# Side-chain swaps in a minibinder against a DUF2487 protein

The target, a DUF2487 domain-containing protein from Bacilli: MKWQAKEIDLYLQAKEYVDTAIIPLVPISLEDDFKKTIQVGEFIALFCDELEKQFKGRVFQFPPYTYIKKQNLYGCLEKLIELETYLKKYGFRHVIYLTSDSTWEQTESSITQLIYISAISLEELDKKQITNELSKQVKQLLPMLMNKWQNES

The starting 91-residue minibinder: GKSIEELLEELFDFVQEIVDAGKEELSEEEKKKLYELGRKIYKEIRKLAKEGDPLAKKYSRQLQDGFSMVGSDIFLDFILEEKKKAAEEEQ

Folding the sequences together gives this model.
């Protein structure tokens, strides 16, 4: 399910079963890495769309968290912990932050579920090829998702 | 009858076979079997829930986990229909 008004009546009916929140982490930079930073954000948005599609009915895709790209992201962690706490209060047993910004790999984090997805080049791919490649990458997460779901039961 | 643990084991064995086969979609026969197992498990879960047994919640998550291996959307359709049927029976 997605952050769209048309889906909320179904969400409220199925609330106890929609237990997994996904939040894309989208960087902003107008420096020399401007184009690459846009590409990183575009990739993770497409990845999250496919992830929600494959786990429709259990996964809720929230709006992206946007931030200014910096050497360290400790200033962002407090806000992500606050959002995680809020979402868990409302029944999202699993809150997963997804990013293709490698800066997060250098930031030590107490966030239980931050997943780095390495962005791939989409420039030479048509829409069908992009969908197929994203589908493959999302399916590779199934064992990790099953482990999280089963271990926190 | 089989225990709820035995039924859940059957569910996970069955969905693991589907995953191992690499199928993109379930056949109608596979979906029918999935629903038959799900209904048996859900019936036992409802019995435990009426008794106030805290295991009802654990088994409900395990039922959802099993379905999620092959289609979390299939689970949502299944469980909402079963809850509607259960509510009508209490009238």
């Amino acid at each position: 399910m997605k952050w769209q008004a048309k889906e909320i009546d179904l969400y409220l009916q199925a609330k106890e079963y929609v237990d997994t929140a996904i939040i894309p982490l989208v960087p902003i930079s107008l420096e020399d890495d401007f184009k690459k930073t846009i590409q990183v954000g575009e990739f993770i948005a497409l990845f999250c769309d496919e992830l929600e599609k494959q786990f429709k009915g259990r996964v809720f895709q929230f709006p992206p968290y946007t931030y200014i790209k910096k050497q360290n992201l400790y200033g962002c962690l407090e806000k992500l912990i606050e959002l995680e706490t809020y979402l868990k209060k409302y029944g999202f047993r699993h809150v997963i932050y997804l990013t293709s910004d490698s800066t997060w790999e250098q930031t030590e984090s107490s966030i239980t579920q931050l997943i780095y997805i390495s962005a791939i080049s989409l420039e030479e791919l048509d829409k069908k090829q992009i969908t197929n490649e994203l589908s493959k990458q999302v399916k590779q997460l199934l064992p990790m998702l099953m482990n999280k779901w089963q271990n926190e039961s | 009858g089989k225990s709820i643990e035995e039924l859940l084991e059957e569910l996970f064995d069955f969905v693991q076979e589907i995953v191992d086969a690499g199928k993109e979609e379930l056949s109608e026969e596979e979906k029918k079997k999935l629903y038959e197992l799900g209904r048996k498990i859900y019936k036992e879960i409802r019995k435990l829930a009426k008794e106030g047994d805290p295991l009802a919640k654990k088994y409900s998550r395990q039922l959802q986990d099993g379905f999620s291996m092959v289609g979390s959307d299939i689970f949502l359709d299944f469980i909402l229909e079963e809850k509607k049927k259960a509510a009508e029976e209490e009238q």

The site includes a target helix bearing Gln13, Glu16 and Tyr17, the stretch from Gln54 to Arg58, and a helical face with Met146 and Trp149. The binder meets it mainly through helices 3 and 4 and their connecting loop. All structures and binding effects here are model predictions, not experimental findings.

Each variant is compared with the working design, the best so far. Swapped residues belong to the binder, and their contact partners belong to the target.

## Helices 3 and 4 around target Arg58 and Tyr17

The first variant swaps glutamine 64 to aspartate, serine 68 to tryptophan and leucine 76 to arginine. Gln64 hydrogen-bonds to the Tyr17 backbone, Ser68 hydrogen-bonds to Arg58, and Leu76 rests against Ala14 and Gly57. Predicted binding is much weaker. No reliable pose emerges, though extra bulk and new charges are plausible problems.

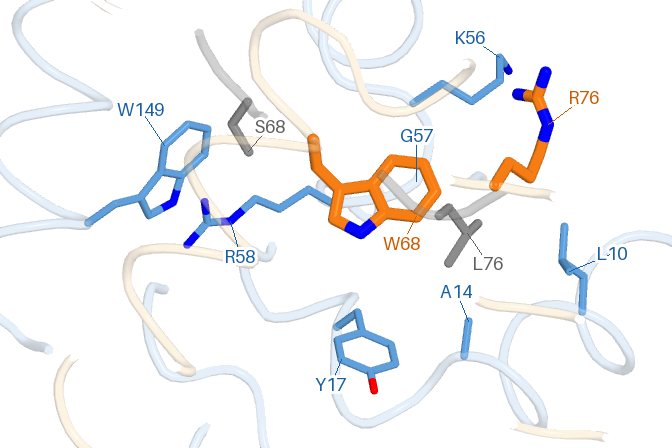
Serine 68 to tryptophan and leucine 76 to arginine, overlaid on the earlier pose, with old side chains gray, new ones orange and target residues, including Ala14 and Arg58, blue. Here and below, any dashes link polar atoms that lie close in one sampled model; only those that persist from model to model count as bonds in the text.

Serine 68 to tryptophan now comes with arginine 61 to lysine and leucine 76 to serine. Arg61 starts beside the like-charged target Arg93. This variant comes out far behind in the prediction. Its placement is uncertain, but tryptophan may crowd target Arg58, and serine offers little of leucine's nonpolar surface.

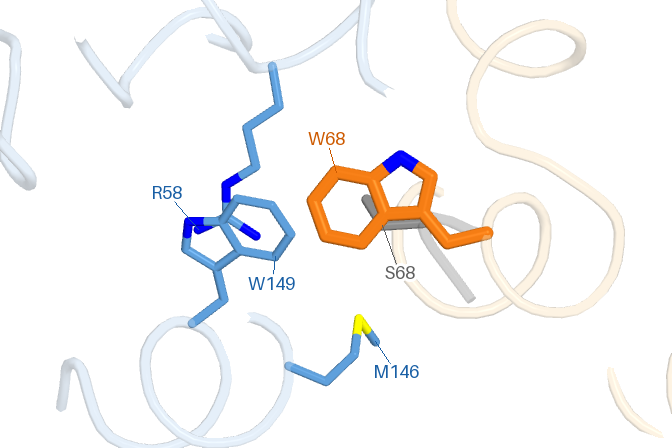
Serine 68 to tryptophan, with target Arg58, Met146 and Trp149.

Next come glutamate 24 to glutamine, glutamine 64 to arginine, aspartate 65 to serine and serine 68 to alanine. Glu24 forms a salt bridge with Lys139, and the others all contact Arg58, Asp65 through a salt bridge. The calculation strongly disfavors the set and finds no dependable pose. Removing an acid while adding a positive charge near Arg58 could be responsible.

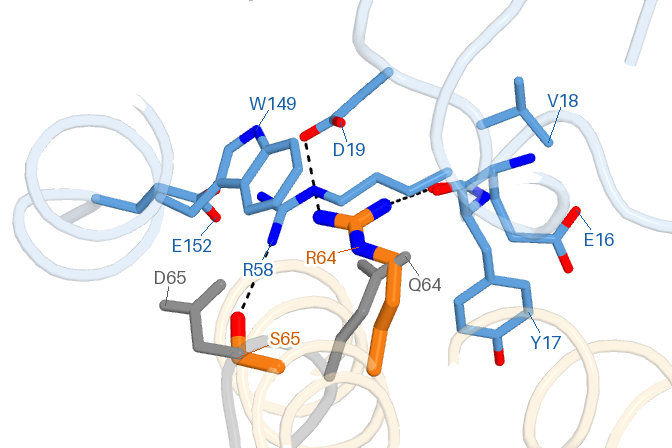
Glutamine 64 to arginine and aspartate 65 to serine, with target Tyr17, Arg58 and Trp149.

Another variant changes arginine 61 to tyrosine, serine 72 to alanine, phenylalanine 75 to leucine and lysine 83 to asparagine. Ser72 hydrogen-bonds to the Phe55 and Lys56 backbone, Phe75 lies against Tyr17, and Lys83 pairs with Glu16. It is predicted to bind much more weakly. Tyr61 stays by Arg93, Ala72 loses the hydrogen bonds, Leu75 only grazes Tyr17, and Asn83 bonds to the Gln13 backbone instead. New packing of binder Tyr42 on Tyr17 apparently cannot compensate.

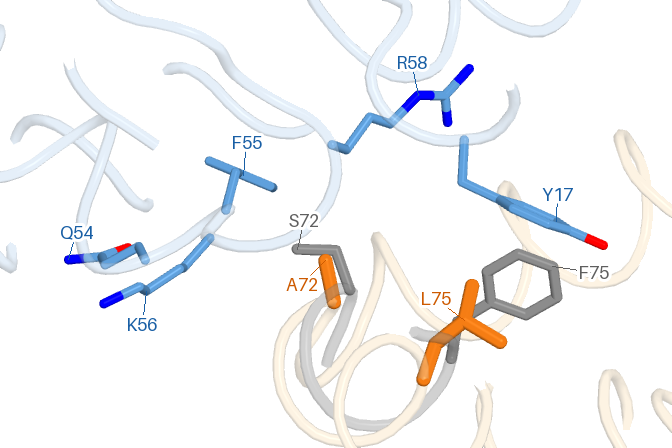
Serine 72 to alanine and phenylalanine 75 to leucine, with target Tyr17, Phe55 and Lys56.

## The connecting loop and its neighbors

Lysine 23 to arginine, at a position without a steady partner, joins serine 68 to methionine and serine 72 to glutamine, which replace hydrogen-bonding hydroxyls. Predicted binding drops sharply. Arg23 remains unengaged, Met68 lies against Phe55, Arg58 and Trp149, and Gln72 bonds to the Gly57 backbone. Binder Asp73 loses its backbone bond to Lys56, suggesting that glutamine displaces the loop.

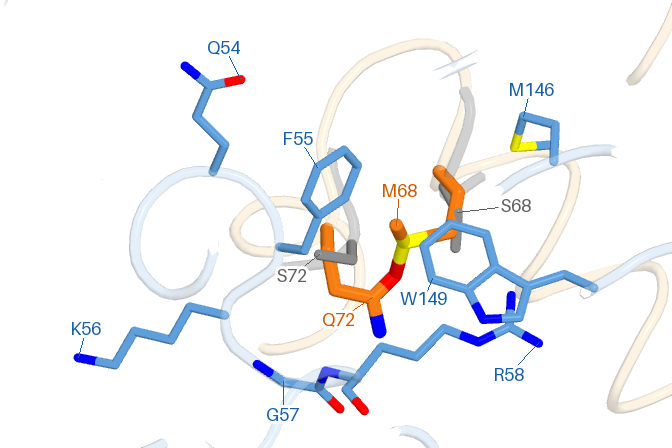
Serine 72 to glutamine and serine 68 to methionine, with target Phe55, Gly57, Arg58 and Trp149.

The following variant takes serine 72 to aspartate, aspartate 73 to asparagine, leucine 80 to phenylalanine and lysine 83 to leucine. The original loop pair holds the backbone around Lys56, while Leu80 touches Gln13 and Lys83 reaches Glu16. It falls far behind in the prediction. Asp72 and Asn73 merely brush Gln54, Phe80 moves onto Leu10 and Ala14, and Leu83 cannot form the salt bridge. Lost polar anchoring probably outweighs the new packing.

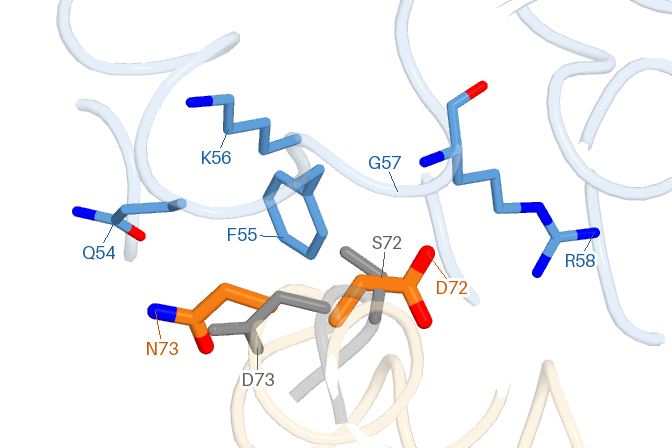
Serine 72 to aspartate and aspartate 73 to asparagine, with target Gln54 through Arg58.

Aspartate 65 to glutamate, phenylalanine 75 to isoleucine and leucine 76 to methionine alter the partners of target Arg58, Tyr17 and Gly57, respectively. Computed binding is much weaker, with no trustworthy pose. Since charge and nonpolar character are preserved, side-chain shape may matter here.

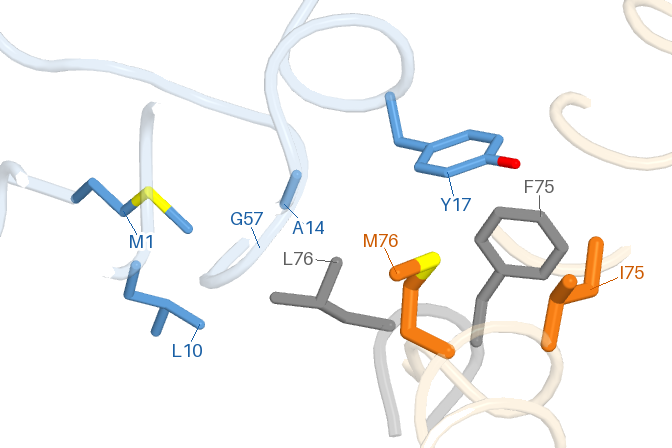
Leucine 76 to methionine and phenylalanine 75 to isoleucine, overlaid on the earlier pose by target Ala14, Tyr17 and Gly57.

Aspartate 65 to glutamate is also tried with serine 72 to glycine and lysine 83 to arginine, at the Arg58 salt bridge, the loop hydrogen bonds and the Glu16 salt bridge. The calculation heavily disfavors this combination. No clear arrangement emerges, but longer charged side chains and a floppier loop could both contribute.

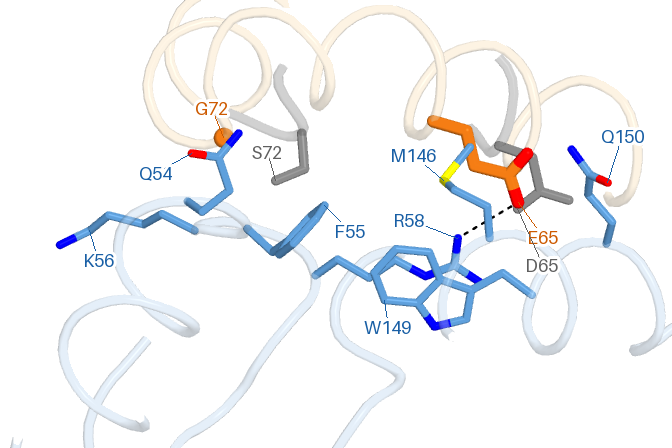
Aspartate 65 to glutamate and serine 72 to glycine, with target Phe55, Lys56 and Arg58.

## From target Trp149 across to Tyr17

Along helix 3, the swaps are arginine 61 to lysine, aspartate 65 to alanine, serine 68 to threonine and methionine 69 to leucine. Arg61 neighbors Arg93, Asp65 and Ser68 hold Arg58, and Met69 touches Met146. Predicted binding is far weaker. Lys61 pairs with Asp19 but approaches Arg58, Thr68 meets Phe55 and Trp149, and Leu69 keeps Met146. Ala65 makes only glancing contact, so depriving Arg58 of its polar partners is a likely cost.

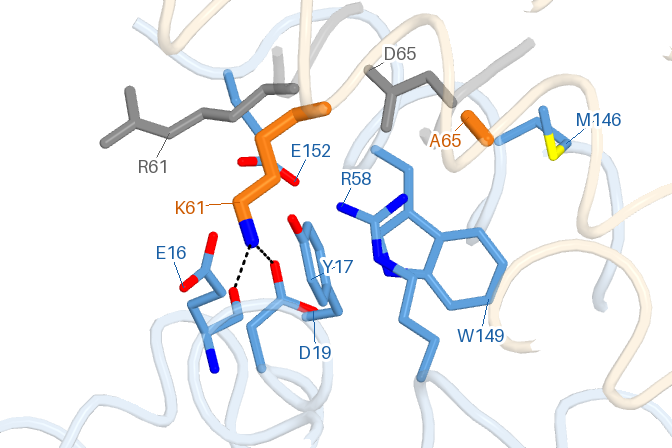
Arginine 61 to lysine and aspartate 65 to alanine, with target Asp19, Arg58 and Trp149.

Serine 68 to methionine, serine 72 to aspartate and phenylalanine 75 to methionine replace contacts with Arg58, the Phe55 backbone and Tyr17, respectively. The variant is predicted to bind much more weakly and cannot be placed reliably. Aspartate may suit the nearby target backbone poorly, and Met75 offers Tyr17 no ring.

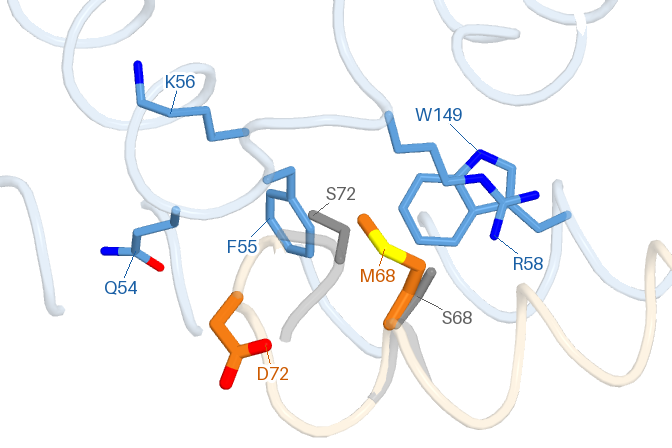
Serine 72 to aspartate and serine 68 to methionine, overlaid on the earlier pose by target Phe55, Arg58 and Trp149.

Next are arginine 61 to histidine, phenylalanine 75 to lysine, leucine 76 to methionine and isoleucine 79 to glutamine. Phe75 and Ile79 both cover Tyr17, with Leu76 alongside at Ala14. The prediction puts this variant far behind. There is no dependable pose, but polar replacements plausibly spoil the nonpolar patch facing Tyr17.

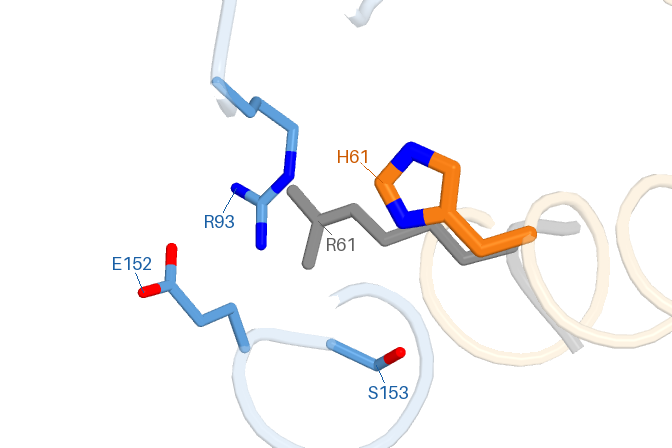
Arginine 61 to histidine, overlaid on the earlier pose by target Arg93, Glu152 and Ser153.

Aspartate 65 to asparagine, serine 72 to methionine and leucine 76 to arginine all affect contacts along target Phe55 to Arg58. Computed binding weakens greatly. Asn65 still hydrogen-bonds to Arg58, but Met72 hardly reaches Gln54, and Arg76 touches Leu10 with its charge near Lys56. Binder Arg61 gains a salt bridge to Glu152, while Asp73 and Lys83 lose their bonds to Lys56 and Glu16. Loop displacement and repulsion are reasonable suspects.

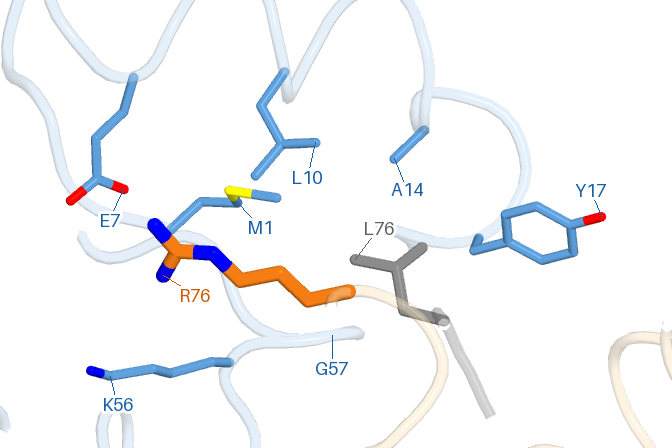
Leucine 76 to arginine, with target Leu10, Ala14 and Lys56.

Another combination is serine 68 to methionine, aspartate 73 to glycine and phenylalanine 75 to tryptophan. Ser68 bonds to Arg58, Asp73 to the Lys56 backbone, and Phe75 leans on Tyr17. Predicted binding is stronger, and all three swaps enter the working design.

Met68 nestles against Phe55, Arg58 and Trp149, Gly73 makes a backbone hydrogen bond with Gln54, and Trp75 spans Tyr17 and Gly57. Binder Leu76 gains contact with Lys56, although Ser72 no longer packs against Phe55. Broader packing and a more adaptable loop may explain the gain. No swap earns the credit alone, but the earlier Met68 variants both also replace Ser72, which may have masked a benefit.

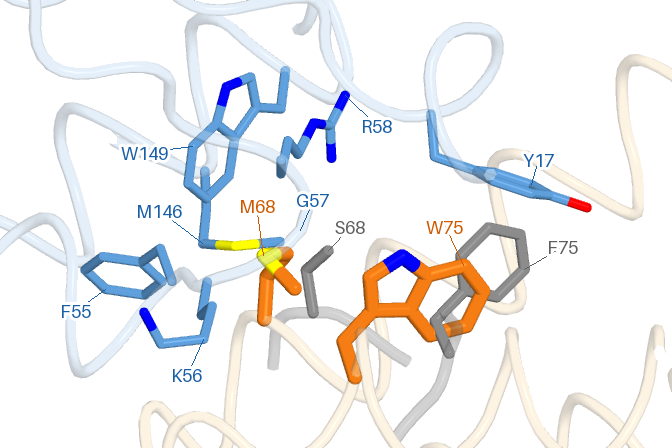
Serine 68 to methionine and phenylalanine 75 to tryptophan, with target Tyr17, Phe55, Gly57 and Trp149.

## The rim and the central patch

On helix 4, isoleucine 79 to leucine, leucine 80 to alanine and lysine 83 to histidine change the partners of target Tyr17, Gln13 and Glu16. The calculation strongly disfavors them. Leu79 retains Tyr17, but Ala80 and His83 lose steady contact. Releasing this edge probably costs more than binder Ser60 and Leu76 gain by reaching Tyr17 and Leu10.

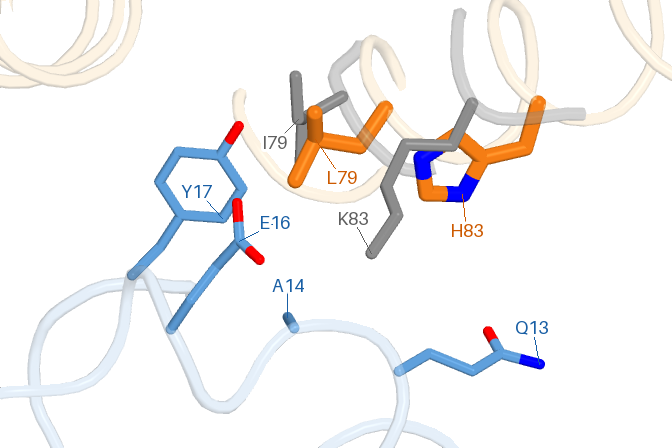
Lysine 83 to histidine and isoleucine 79 to leucine, with target Gln13, Glu16 and Tyr17.

Then come methionine 69 to phenylalanine, glycine 71 to proline and leucine 76 to isoleucine. Met69 touches Met146, Gly71 skims Gln54 and Phe55, and Leu76 now sits against Met1, Lys56 and Gly57. The variant comes out behind in the prediction. Phe69 keeps Met146, Pro71 packs more fully, and Ile76 adds Leu10, so the contacts do not explain the loss.

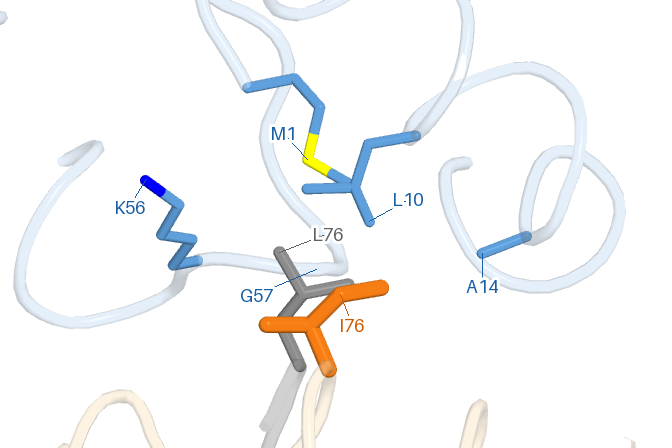
Leucine 76 to isoleucine, with target Met1, Leu10, Lys56 and Gly57.

Phenylalanine 12 to histidine accompanies methionine 68 to glutamine and leucine 76 to glutamine. Phe12 only brushes Gln150, whereas Met68 and Leu76 pack along Phe55 to Arg58. Predicted binding is much weaker. His12 has no steady partner, and both glutamines keep their predecessors' neighbors. The cost may come from burying amides without hydrogen bonds to replace those made with water.

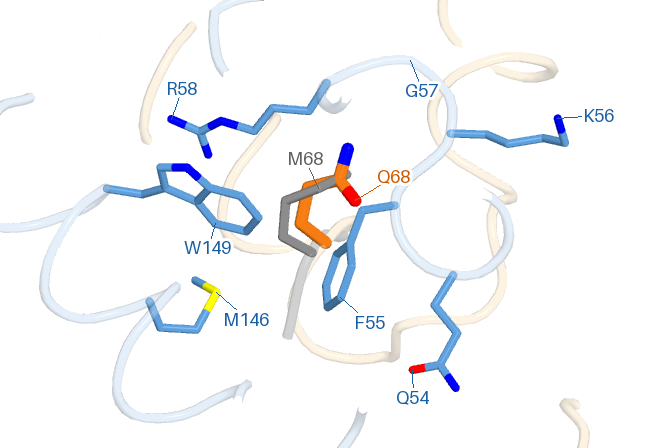
Methionine 68 to glutamine, with target Phe55, Arg58 and Trp149.

A further variant swaps glutamate 24 to leucine, leucine 26 to isoleucine, serine 60 to aspartate and aspartate 65 to asparagine. In the working design, Glu24 only grazes Asn132 and Lys139, Leu26 has no steady partner, Ser60 skims Tyr17, and Asp65 pairs with Arg58. This variant is predicted to bind more tightly, and all four swaps are kept.

Leu24 lies against Asn132, Lys136 and Lys139, perhaps using the lysines' nonpolar stems, while Ile26 stays out of contact. Asp60 hydrogen-bonds to Tyr17. Asn65 trades the salt bridge for a hydrogen bond to Arg58 and touches Met146 and Trp149. Binder Ser72 also gains a backbone bond to Gln54. The wider interface likely helps, though the contributions cannot be separated.

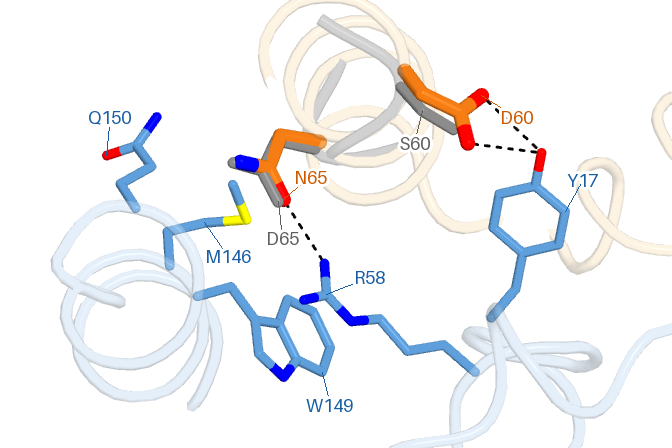
Aspartate 65 to asparagine and serine 60 to aspartate, with target Tyr17, Arg58 and Trp149.

## The whole interface

That last variant is the best overall, with much stronger predicted binding than the start: GKSIEELLEELFDFVQEIVDAGKLEISEEEKKKLYELGRKIYKEIRKLAKEGDPLAKKYDRQLQNGFMMVGSGIWLDFILEEKKKAAEEEQ

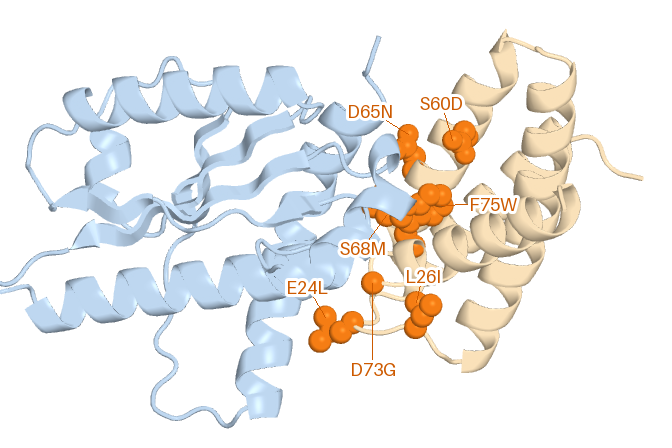
The final complex, with the target pale blue, the binder pale orange and side chains that differ from the start as orange spheres.

The predictions favor a nonpolar center: binder Met68 against target Phe55, Arg58 and Trp149, Met69 against Met146, Trp75 and Ile79 against Tyr17, and Leu76 beside Lys56 and Gly57. Binder Leu24 and Leu80 extend the packing at the edges.

Around that center, they favor well-placed polar groups. Binder Asp60 and Gln64 hydrogen-bond to Tyr17, asparagine or aspartate at 65 engages Arg58, Arg61 pairs with Asp19 and Glu152, and Lys83 pairs with Glu16. Small loop residues, Ser72 and Gly73, go with backbone bonding to target Gln54.

Because the swaps come in groups, the cautions are inferences. Every variant that replaces binder Ser72, Leu76 or Lys83 falls behind in the prediction, as does every one with tryptophan or glutamine at 68 or a nonaromatic residue at 75. The calculation favors keeping those three residues, a flexible nonpolar side chain at 68 and a broad aromatic ring facing target Tyr17.